The target is the flagellar transcriptional regulator FlhD from Paraburkholderia fungorum: MEEESDISDAIAKFNLSYLLLAQRMLREDRESGKRMLGVSDVLAGRICSLTSAEMEVLAQTEELVCQLRVHVAPGRA

The starting design is an 89-residue minibinder: SSEREKIKREFNRFMDKVIEMLRSNPELKELADLFDELQETLLRKVKSEEEAKKFAKEAAEAVFNHFREYIEEDAELMSIFIKLLSALQ

The predicted pose of the binder on its target:
């Protein structure tokens, strides 16, 4: 009944936590963060530029955002 | 169902190995903790075979793509990943 809502809520919580962690890792050490997250410099820049509002929107996608190229890259593919 | 439990078992086997690999690297500890909590939470919330297949496939592919360099260098982990994908077909 509310099981779909529970999974979506859990995904949203994970997505926000992941985006915040990714941002912190890249801001603390850009080169190390890029290596740990497996992202290009262009994508790293975009992750660092995400506002809280943008992260909240991305967190609600119902997909796991740890595939950053799919969710954050230009052109939204 | 027995298919749902098989899917959960193979997914857990894959995730456990990935998280173990991540925990062996101090730089990845926070990522390992995050994925560990996600694994436990979502598996408890998945109730149907259809949900289990959809979630396990999406999560396994996301994890593989994110940690590709680490996973591709580990033949045992690659084997576990392939076995999981086979169970999801």
């Amino acid at each position: 009944m509310e099981e779909e809502s529970d999974i979506s809520d859990a995904i949203a919580k994970f997505n926000l936590s992941y985006l915040l962690l990714a941002q912190r890792m890249l801001r603390e050490d850009r080169e190390s963060g890029k290596r740990m997250l497996g992202v290009s410099d262009v994508l790293a820049g975009r992750i660092c530029s995400l506002t809280s509002a943008e992260m909240e929107v991305l967190a609600q996608t119902e997909e796991l955002v740890c595939q950053l190229r799919v969710h954050v890259a230009p052109g939204r593919a | 169902s027995s298919e749902r439990e098989k899917i959960k078992r193979e997914f857990n086997r894959f995730m456990d190995k990935v998280i173990e690999m991540l925990r062996s690297n101090p730089e990845l500890k926070e990522l390992a903790d995050l994925f560990d909590e996600l694994q436990e939470t979502l598996l408890r919330k998945v109730k149907s075979e259809e949900e289990a297949k959809k979630f396990a496939k999406e999560a396994a592919e996301a994890v593989f793509n994110h940690f590709r360099e680490y996973i591709e260098e580990d033949a045992e982990l690659m084997s576990i990943f392939i076995k999981l994908l086979s169970a999801l077909q």

The site is a largely helical surface of FlhD. It includes nonpolar Ile7, Ala10, Phe14, Leu21 and Met36, the aromatic Tyr18, the loop residue Leu64, and charged Asp6, Lys13 and Arg24. The binder meets it with its second and third helices, and every substitution below is in the binder. All structures and binding effects described here are inferred by computation, not observed.

## Trial 1

How does the starting design respond to E27D in helix 2, with F55Y, E58M and A59V in helix 3?

Prediction: It ranks better, and the variant becomes the running best. Tyr55 reaches the target's Ile7 and Ile11, where Phe55 had no steady contact. Met58 settles against the target's Ile11 and Leu64, and Val59 against Leu64, which their predecessors only grazed. Asp27 gives up a salt bridge to the target's Arg35. Added nonpolar packing plausibly explains the gain, though no single substitution can be credited.

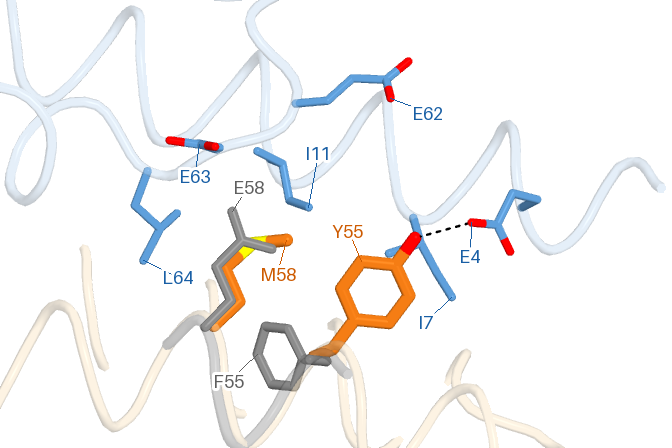
E58M and F55Y near Ile7, Ile11 and Leu64, with old side chains gray, new ones orange and target residues blue. The close-ups each come from a single predicted structure, whose polar contacts are dashed; the text goes by what most predictions agree on, which may be fewer bonds.

## Trial 2

What does E30Q do in helix 2?

Prediction: It is tolerated, leaving the running best unchanged. Gln30 still lies against the target's Leu21 but loses the salt bridge to Arg24, suggesting that this charge pair is dispensable.

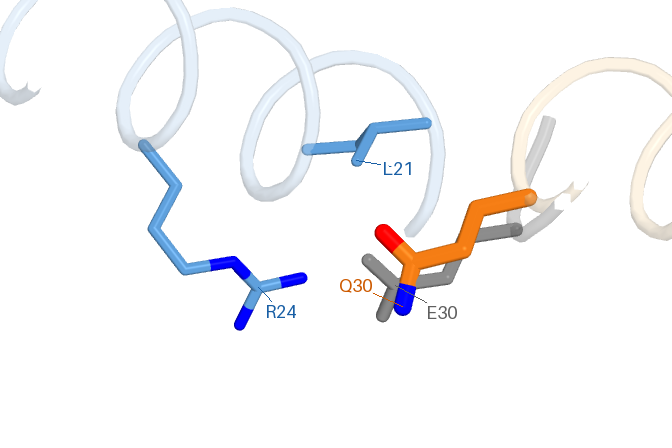
E30Q beside the target's Leu21 and Arg24.

## Trial 3

What follows from E37S in helix 2 and E51D in helix 3?

Prediction: The ranking hardly moves, and neither is kept. Ser37 loses the salt bridge to the target's Lys13, while Asp51 sits near the like-charged target Glu3. Neither electrostatic change seems to cost much.

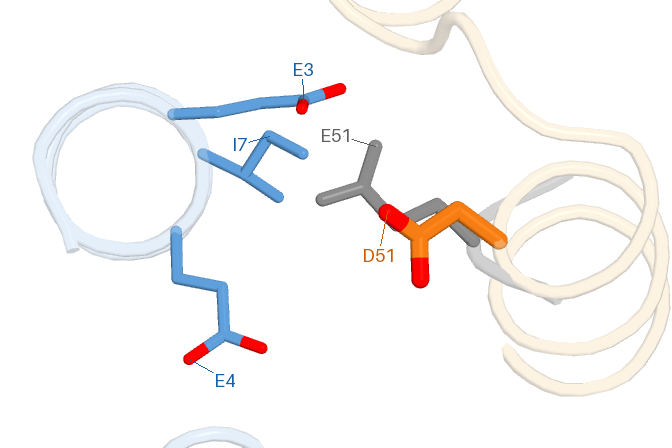
E51D near the target's Glu3, Glu4 and Ile7.

## Trial 4

How do D27S and K45L, at opposite ends of helix 2, fare?

Prediction: They are very damaging and are discarded. Asp27 rested on the target's Met36, and Lys45 lay against Ile7 while pairing with Asp6. The variant cannot be placed reliably on the target, so its contacts cannot tell us which change matters.

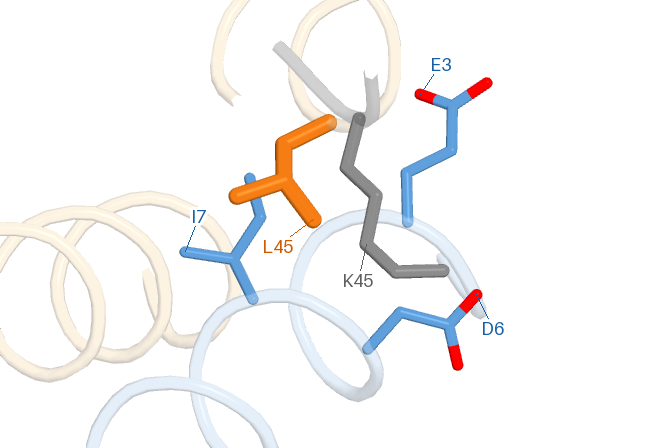
K45L near the target's Asp6 and Ile7, with the variant laid onto the earlier design's pose.

## Trial 5

Does K54R in helix 3 change anything?

Prediction: The design ranks about the same, so Lys54 stays. Lysine had no steady target contact and arginine only brushes the target's Glu62, as befits a peripheral position.

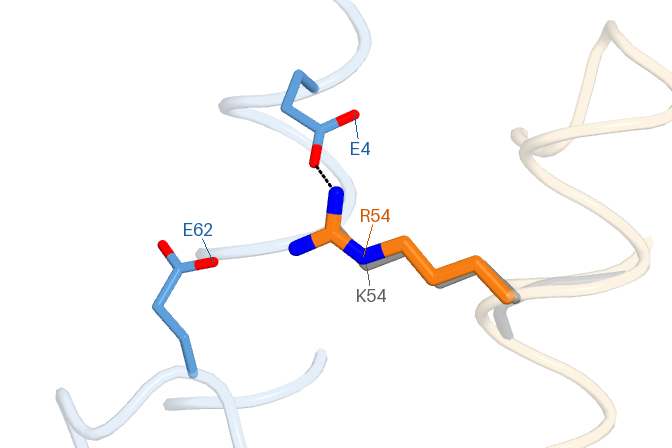
K54R near the target's Glu4 and Glu62.

## Trial 6

What happens with E30N and L42F in helix 2?

Prediction: The variant ranks worse and is dropped. Asn30 keeps the target's Leu21 but loses the Arg24 salt bridge, and Phe42 loses leucine's faint contact with the target's Ile7. Since Gln30 shed the same bridge harmlessly, the shorter asparagine or the bulkier phenylalanine is a likelier cause.

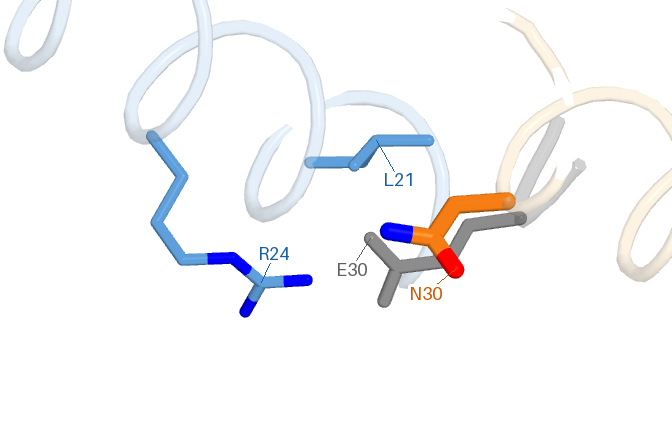
E30N beside the target's Leu21 and Arg24.

## Trial 7

What is the effect of T41I in helix 2?

Prediction: It is neutral and is not adopted. Isoleucine touches the target's Ala10 just as threonine did. Elsewhere, the binder's Lys45 loses its bridge to Asp6 and its His66 loses some packing. Extra hydrophobicity here appears to add little.

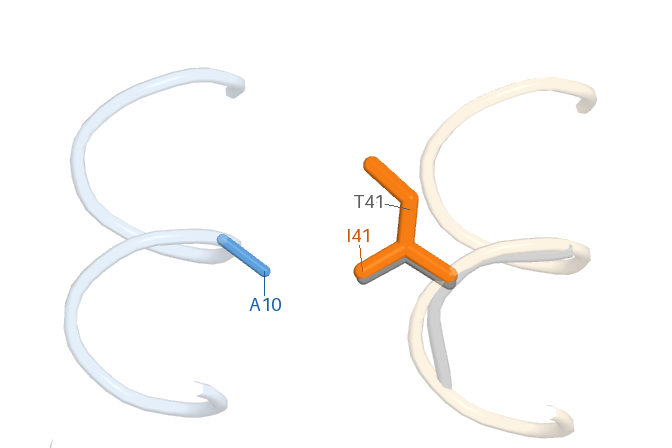
T41I beside the target's Ala10.

## Trial 8

How does the design take E30D and L38Y in helix 2, K47R in the following loop and N65W in helix 3?

Prediction: It ranks far worse, and the running best stands. Asp30 preserves glutamate's contacts, Arg47 pairs with the target's Glu3, and Trp65 reaches the target's Arg69 and Val70. Tyr38 adds the target's Ala10 and Ile11 to leucine's partners, Phe14 and Leu64. Meanwhile, the binder's Glu37, Thr41 and Lys45 lose contacts. The larger ring at 38 may crowd the interface, although it is not tested alone.

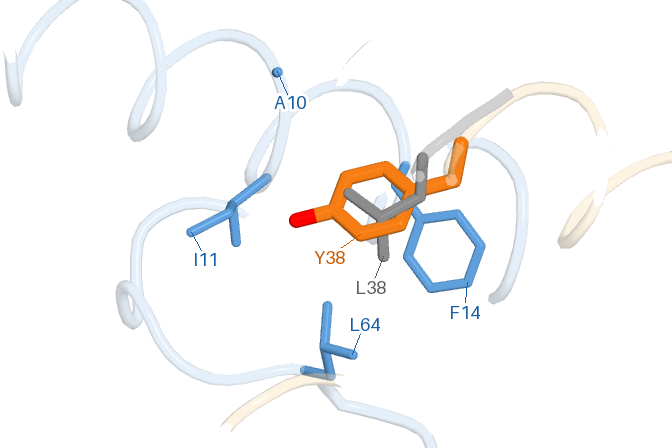
L38Y among the target's Ala10, Ile11, Phe14 and Leu64.

## Trial 9

What comes of shortening two helix 2 acids with E30D and E37D?

Prediction: The pair is tolerated but not retained. Asp30 holds on to the target's Leu21 and Arg24, whereas Asp37 no longer reaches Lys13. E30D therefore seems an unlikely cause of the previous trial's decline.

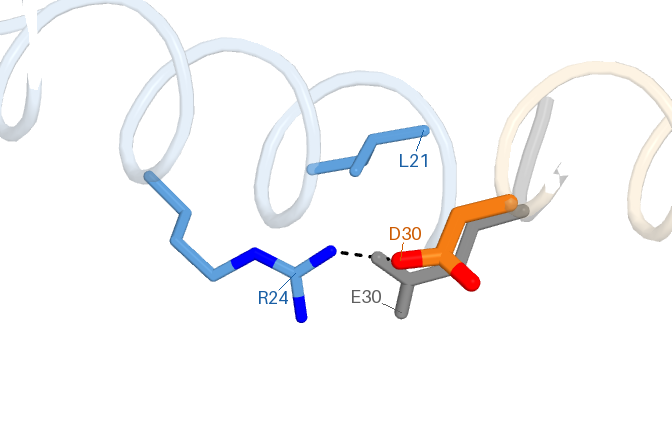
E30D beside the target's Leu21 and Arg24.

## Trial 10

How does T41D fare in helix 2?

Prediction: It is advantageous and joins the running best. Asp41 keeps threonine's contact with the target's Ala10 and adds a salt bridge to Lys13, while the binder's Lys45 trades its Asp6 bridge for contact with Ala10. An acid plausibly suits the nearby positive charge, which isoleucine could not exploit.

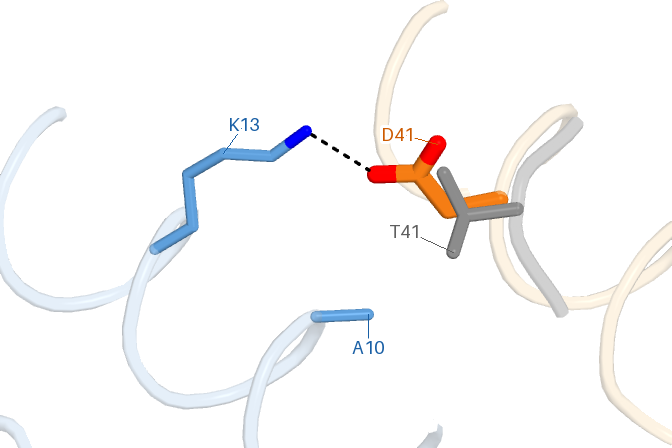
T41D beside the target's Ala10 and Lys13.

## Trial 11

What do D27Y and Q39G do in helix 2?

Prediction: Together they rank better, and both are carried forward. Asp27 touched only the target's Met36; Tyr27 also covers Leu21, Met25 and Glu28, hydrogen bonding to the last. The binder's Leu31 gains the target's Met25 and Leu37, although Asp41 loses its Lys13 bridge. Position 39 has no steady target contact before or after, so the ring's broad packing is the likelier, though unisolated, explanation.

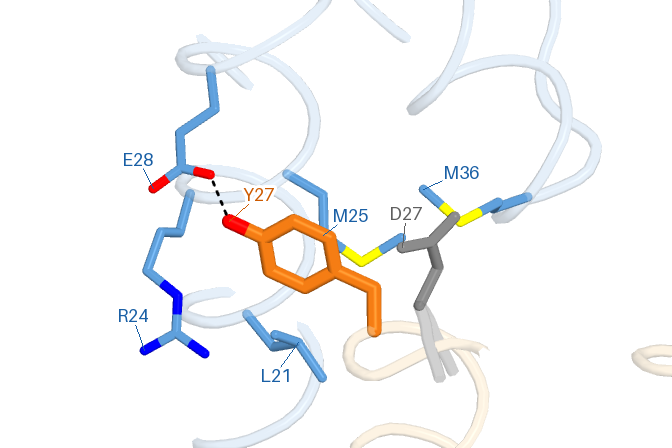
D27Y among the target's Leu21, Met25, Glu28 and Met36.

## Trial 12

What results from L28A and L31M in helix 2, K47N in the loop and Y55K in helix 3?

Prediction: The set is damaging and is left behind. Ala28 and Met31 keep their predecessors' partners, and Asn47 gains a hydrogen bond to the target's Glu3. However, Lys55 only skims the target's Ile7, where tyrosine rested, and the binder's Tyr27 loses the target's Glu28 and Met36. Thinner packing at both ends may be responsible.

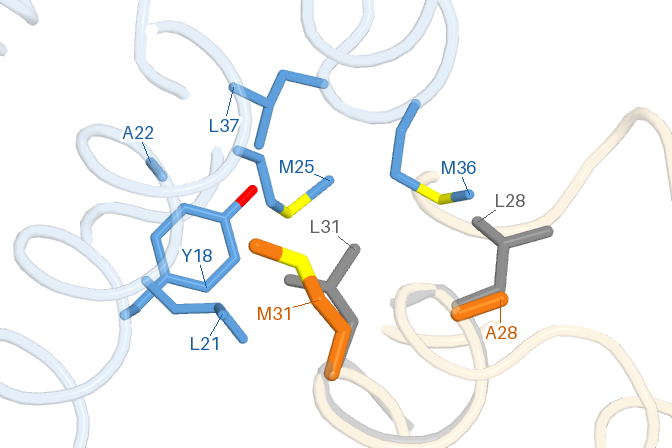
L31M and L28A near the target's Tyr18, Leu21, Met25, Met36 and Leu37.

## Trial 13

How do Y27F, E30Q, L38F and L42F combine in helix 2?

Prediction: They rank far worse, and none is kept. Phe27 retains its packing but lacks the hydroxyl that bonded to the target's Glu28. Gln30, tolerated earlier, swaps the Arg24 salt bridge for a hydrogen bond. Phe38 additionally reaches the target's Ile11, while Phe42 nearly loses Ile7. Rings at 38 and 42 have each appeared in poorer variants already, hinting that leucine fits better.

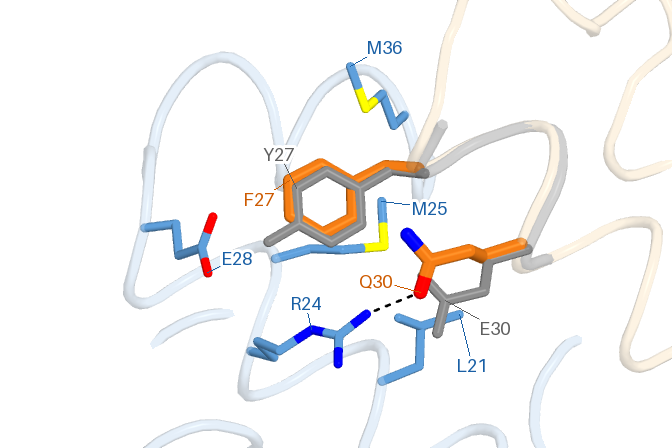
Y27F and E30Q near the target's Leu21, Arg24, Met25, Glu28 and Met36.

## Trial 14

What about E30V, E37S and L38F in helix 2, with Y55L in helix 3?

Prediction: The effect is strongly damaging, so the running best remains. Val30 and Ser37 lose salt bridges to the target's Arg24 and Lys13, losses that were tolerated before. Leu55 still contacts the target's Ile7. Phe38 again extends to Ile11, and the binder's Tyr27 loses the target's Leu21 and Glu28. Bulk at 38 is the recurring suspect.

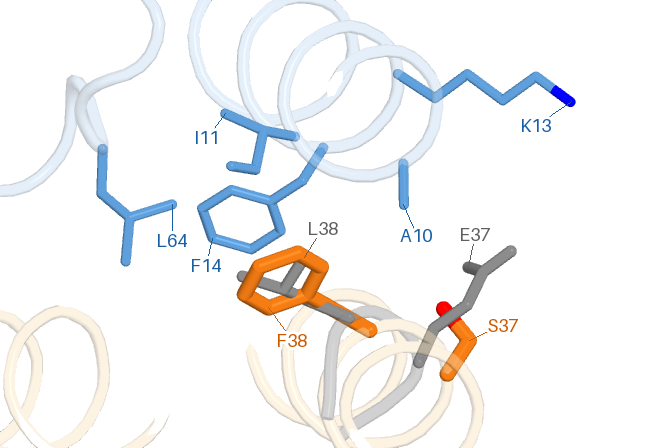
L38F and E37S near the target's Ala10, Ile11, Lys13, Phe14 and Leu64.

## Trial 15

How does the design respond to L34K and D41T in helix 2, plus A56G and H66Q in helix 3?

Prediction: Its rank is essentially unchanged, and the set is not adopted. Lys34 loses the target's Tyr18 but still lies along Phe14 and Leu21 and hydrogen bonds to Ser17; its long aliphatic stem probably stands in for leucine. Gln66 preserves histidine's hydrogen bond to the target's Tyr18 and adds bonds to the backbone of Met36 and Leu37. Thr41 merely grazes the target's Ala10, and position 56 stays out of contact. Gains and losses may cancel.

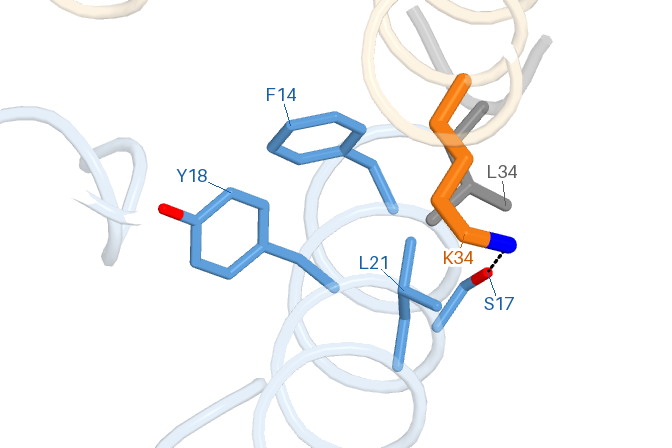
L34K among the target's Phe14, Ser17, Tyr18 and Leu21.

## Trial 16

What happens with L31E, F35M and L38G in helix 2 and M58Y in helix 3?

Prediction: The variant ranks far worse and is set aside. The pose shifts. Glu31 pairs with the target's Arg24 but abandons Tyr18, Met25 and Leu37. Met35 keeps the target's Phe14 but loses Cys66, and Gly38 scarcely reaches Phe14. Tyr58 leaves the target's Leu64 for Ile11, Phe14, Asn15 and Cys66. These new contacts apparently cannot replace the hydrophobic center of helix 2.

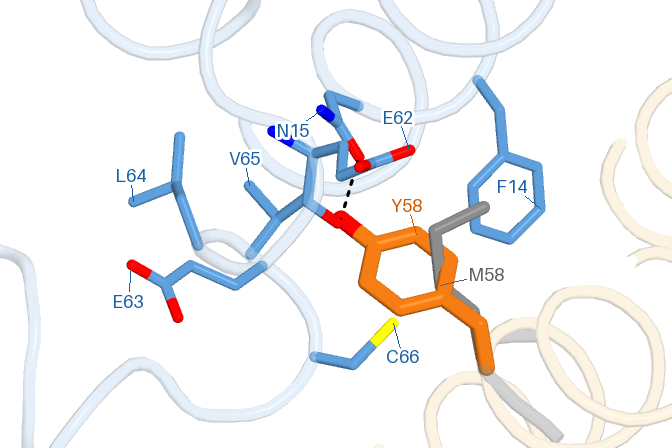
M58Y near the target's Phe14, Asn15, Leu64 and Cys66, with the old binder laid onto the new pose.

## Trial 17

What do L31S and F35L do in helix 2?

Prediction: They are severely damaging and are not kept. The binder takes a different pose. Ser31 loses the target's Tyr18, Leu21, Met25 and Leu37, while Leu35 only brushes Phe14, which phenylalanine contacted along with Cys66. Large nonpolar side chains at these positions probably anchor the helix.

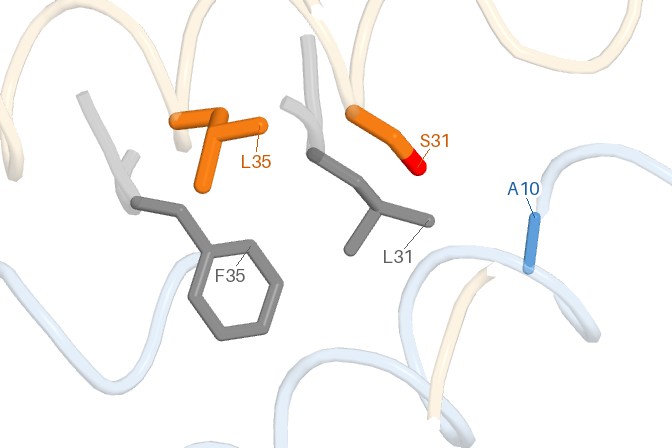
L31S and L35 from F35L near the target's Ala10, with the old binder laid onto the new pose.

## Trial 18

How do E30Y, L38W and K45Y in helix 2 fare with V46F in the loop?

Prediction: They rank far worse and are rejected. With no dependable pose, the new contacts cannot be read. Tryptophan may be too large for Leu38's place among the target's Ala10, Phe14 and Leu64, but the other aromatics could contribute too.

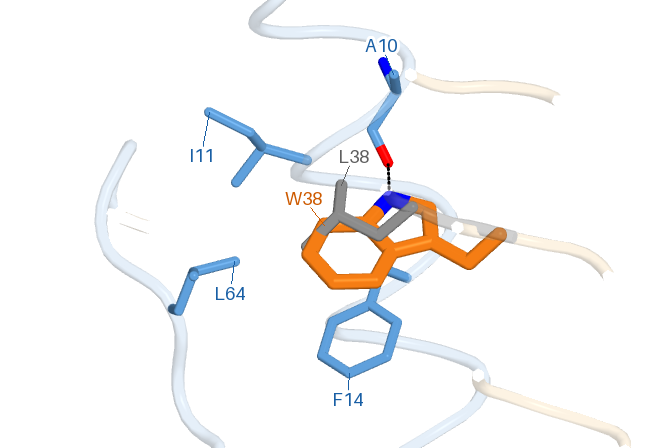
L38W near the target's Ala10, Ile11, Phe14 and Leu64.

## What the predictions favor

The overall best is the design from trial 11: SSEREKIKREFNRFMDKVIEMLRSNPYLKELADLFDELGEDLLRKVKSEEEAKKYAKMVAEAVFNHFREYIEEDAELMSIFIKLLSALQ

It carries E27Y, Q39G, T41D, F55Y, E58M and A59V, ranks far better than the start, and has a confidently predicted interface.

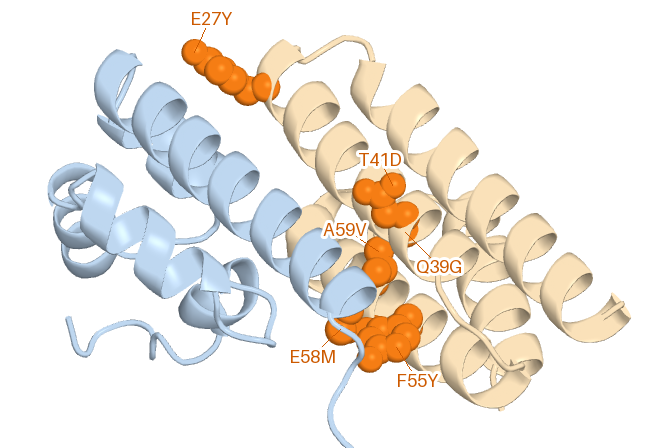
The final complex, with the target pale blue, the binder pale orange and side chains that differ from the start as orange spheres.

The predictions favor a hydrophobic stripe along helix 2: Leu31 against the target's Tyr18, Leu21, Met25 and Leu37, Phe35 against Phe14 and Cys66, and Leu38 between Ala10, Phe14 and Leu64. Tyrosine at binder position 27 extends this stripe and bonds to the target's Glu28. Position 34 seems to need a side chain with a substantial aliphatic part. On helix 3, Tyr55 and Met58 cover the target's Ile7 and Leu64, while histidine or glutamine at 66 hydrogen bonds to Tyr18.

At the edges, aspartate is favored at binder position 41, although its bridge to the target's Lys13 does not persist. The salt bridges from binder positions 30 and 37 appear individually optional.

The changes to avoid, all inferred from combined substitutions, are aromatics or glycine at 38, small or charged residues at 31 alongside replacement of Phe35, phenylalanine at 42, and hydrophobic replacements for Lys45.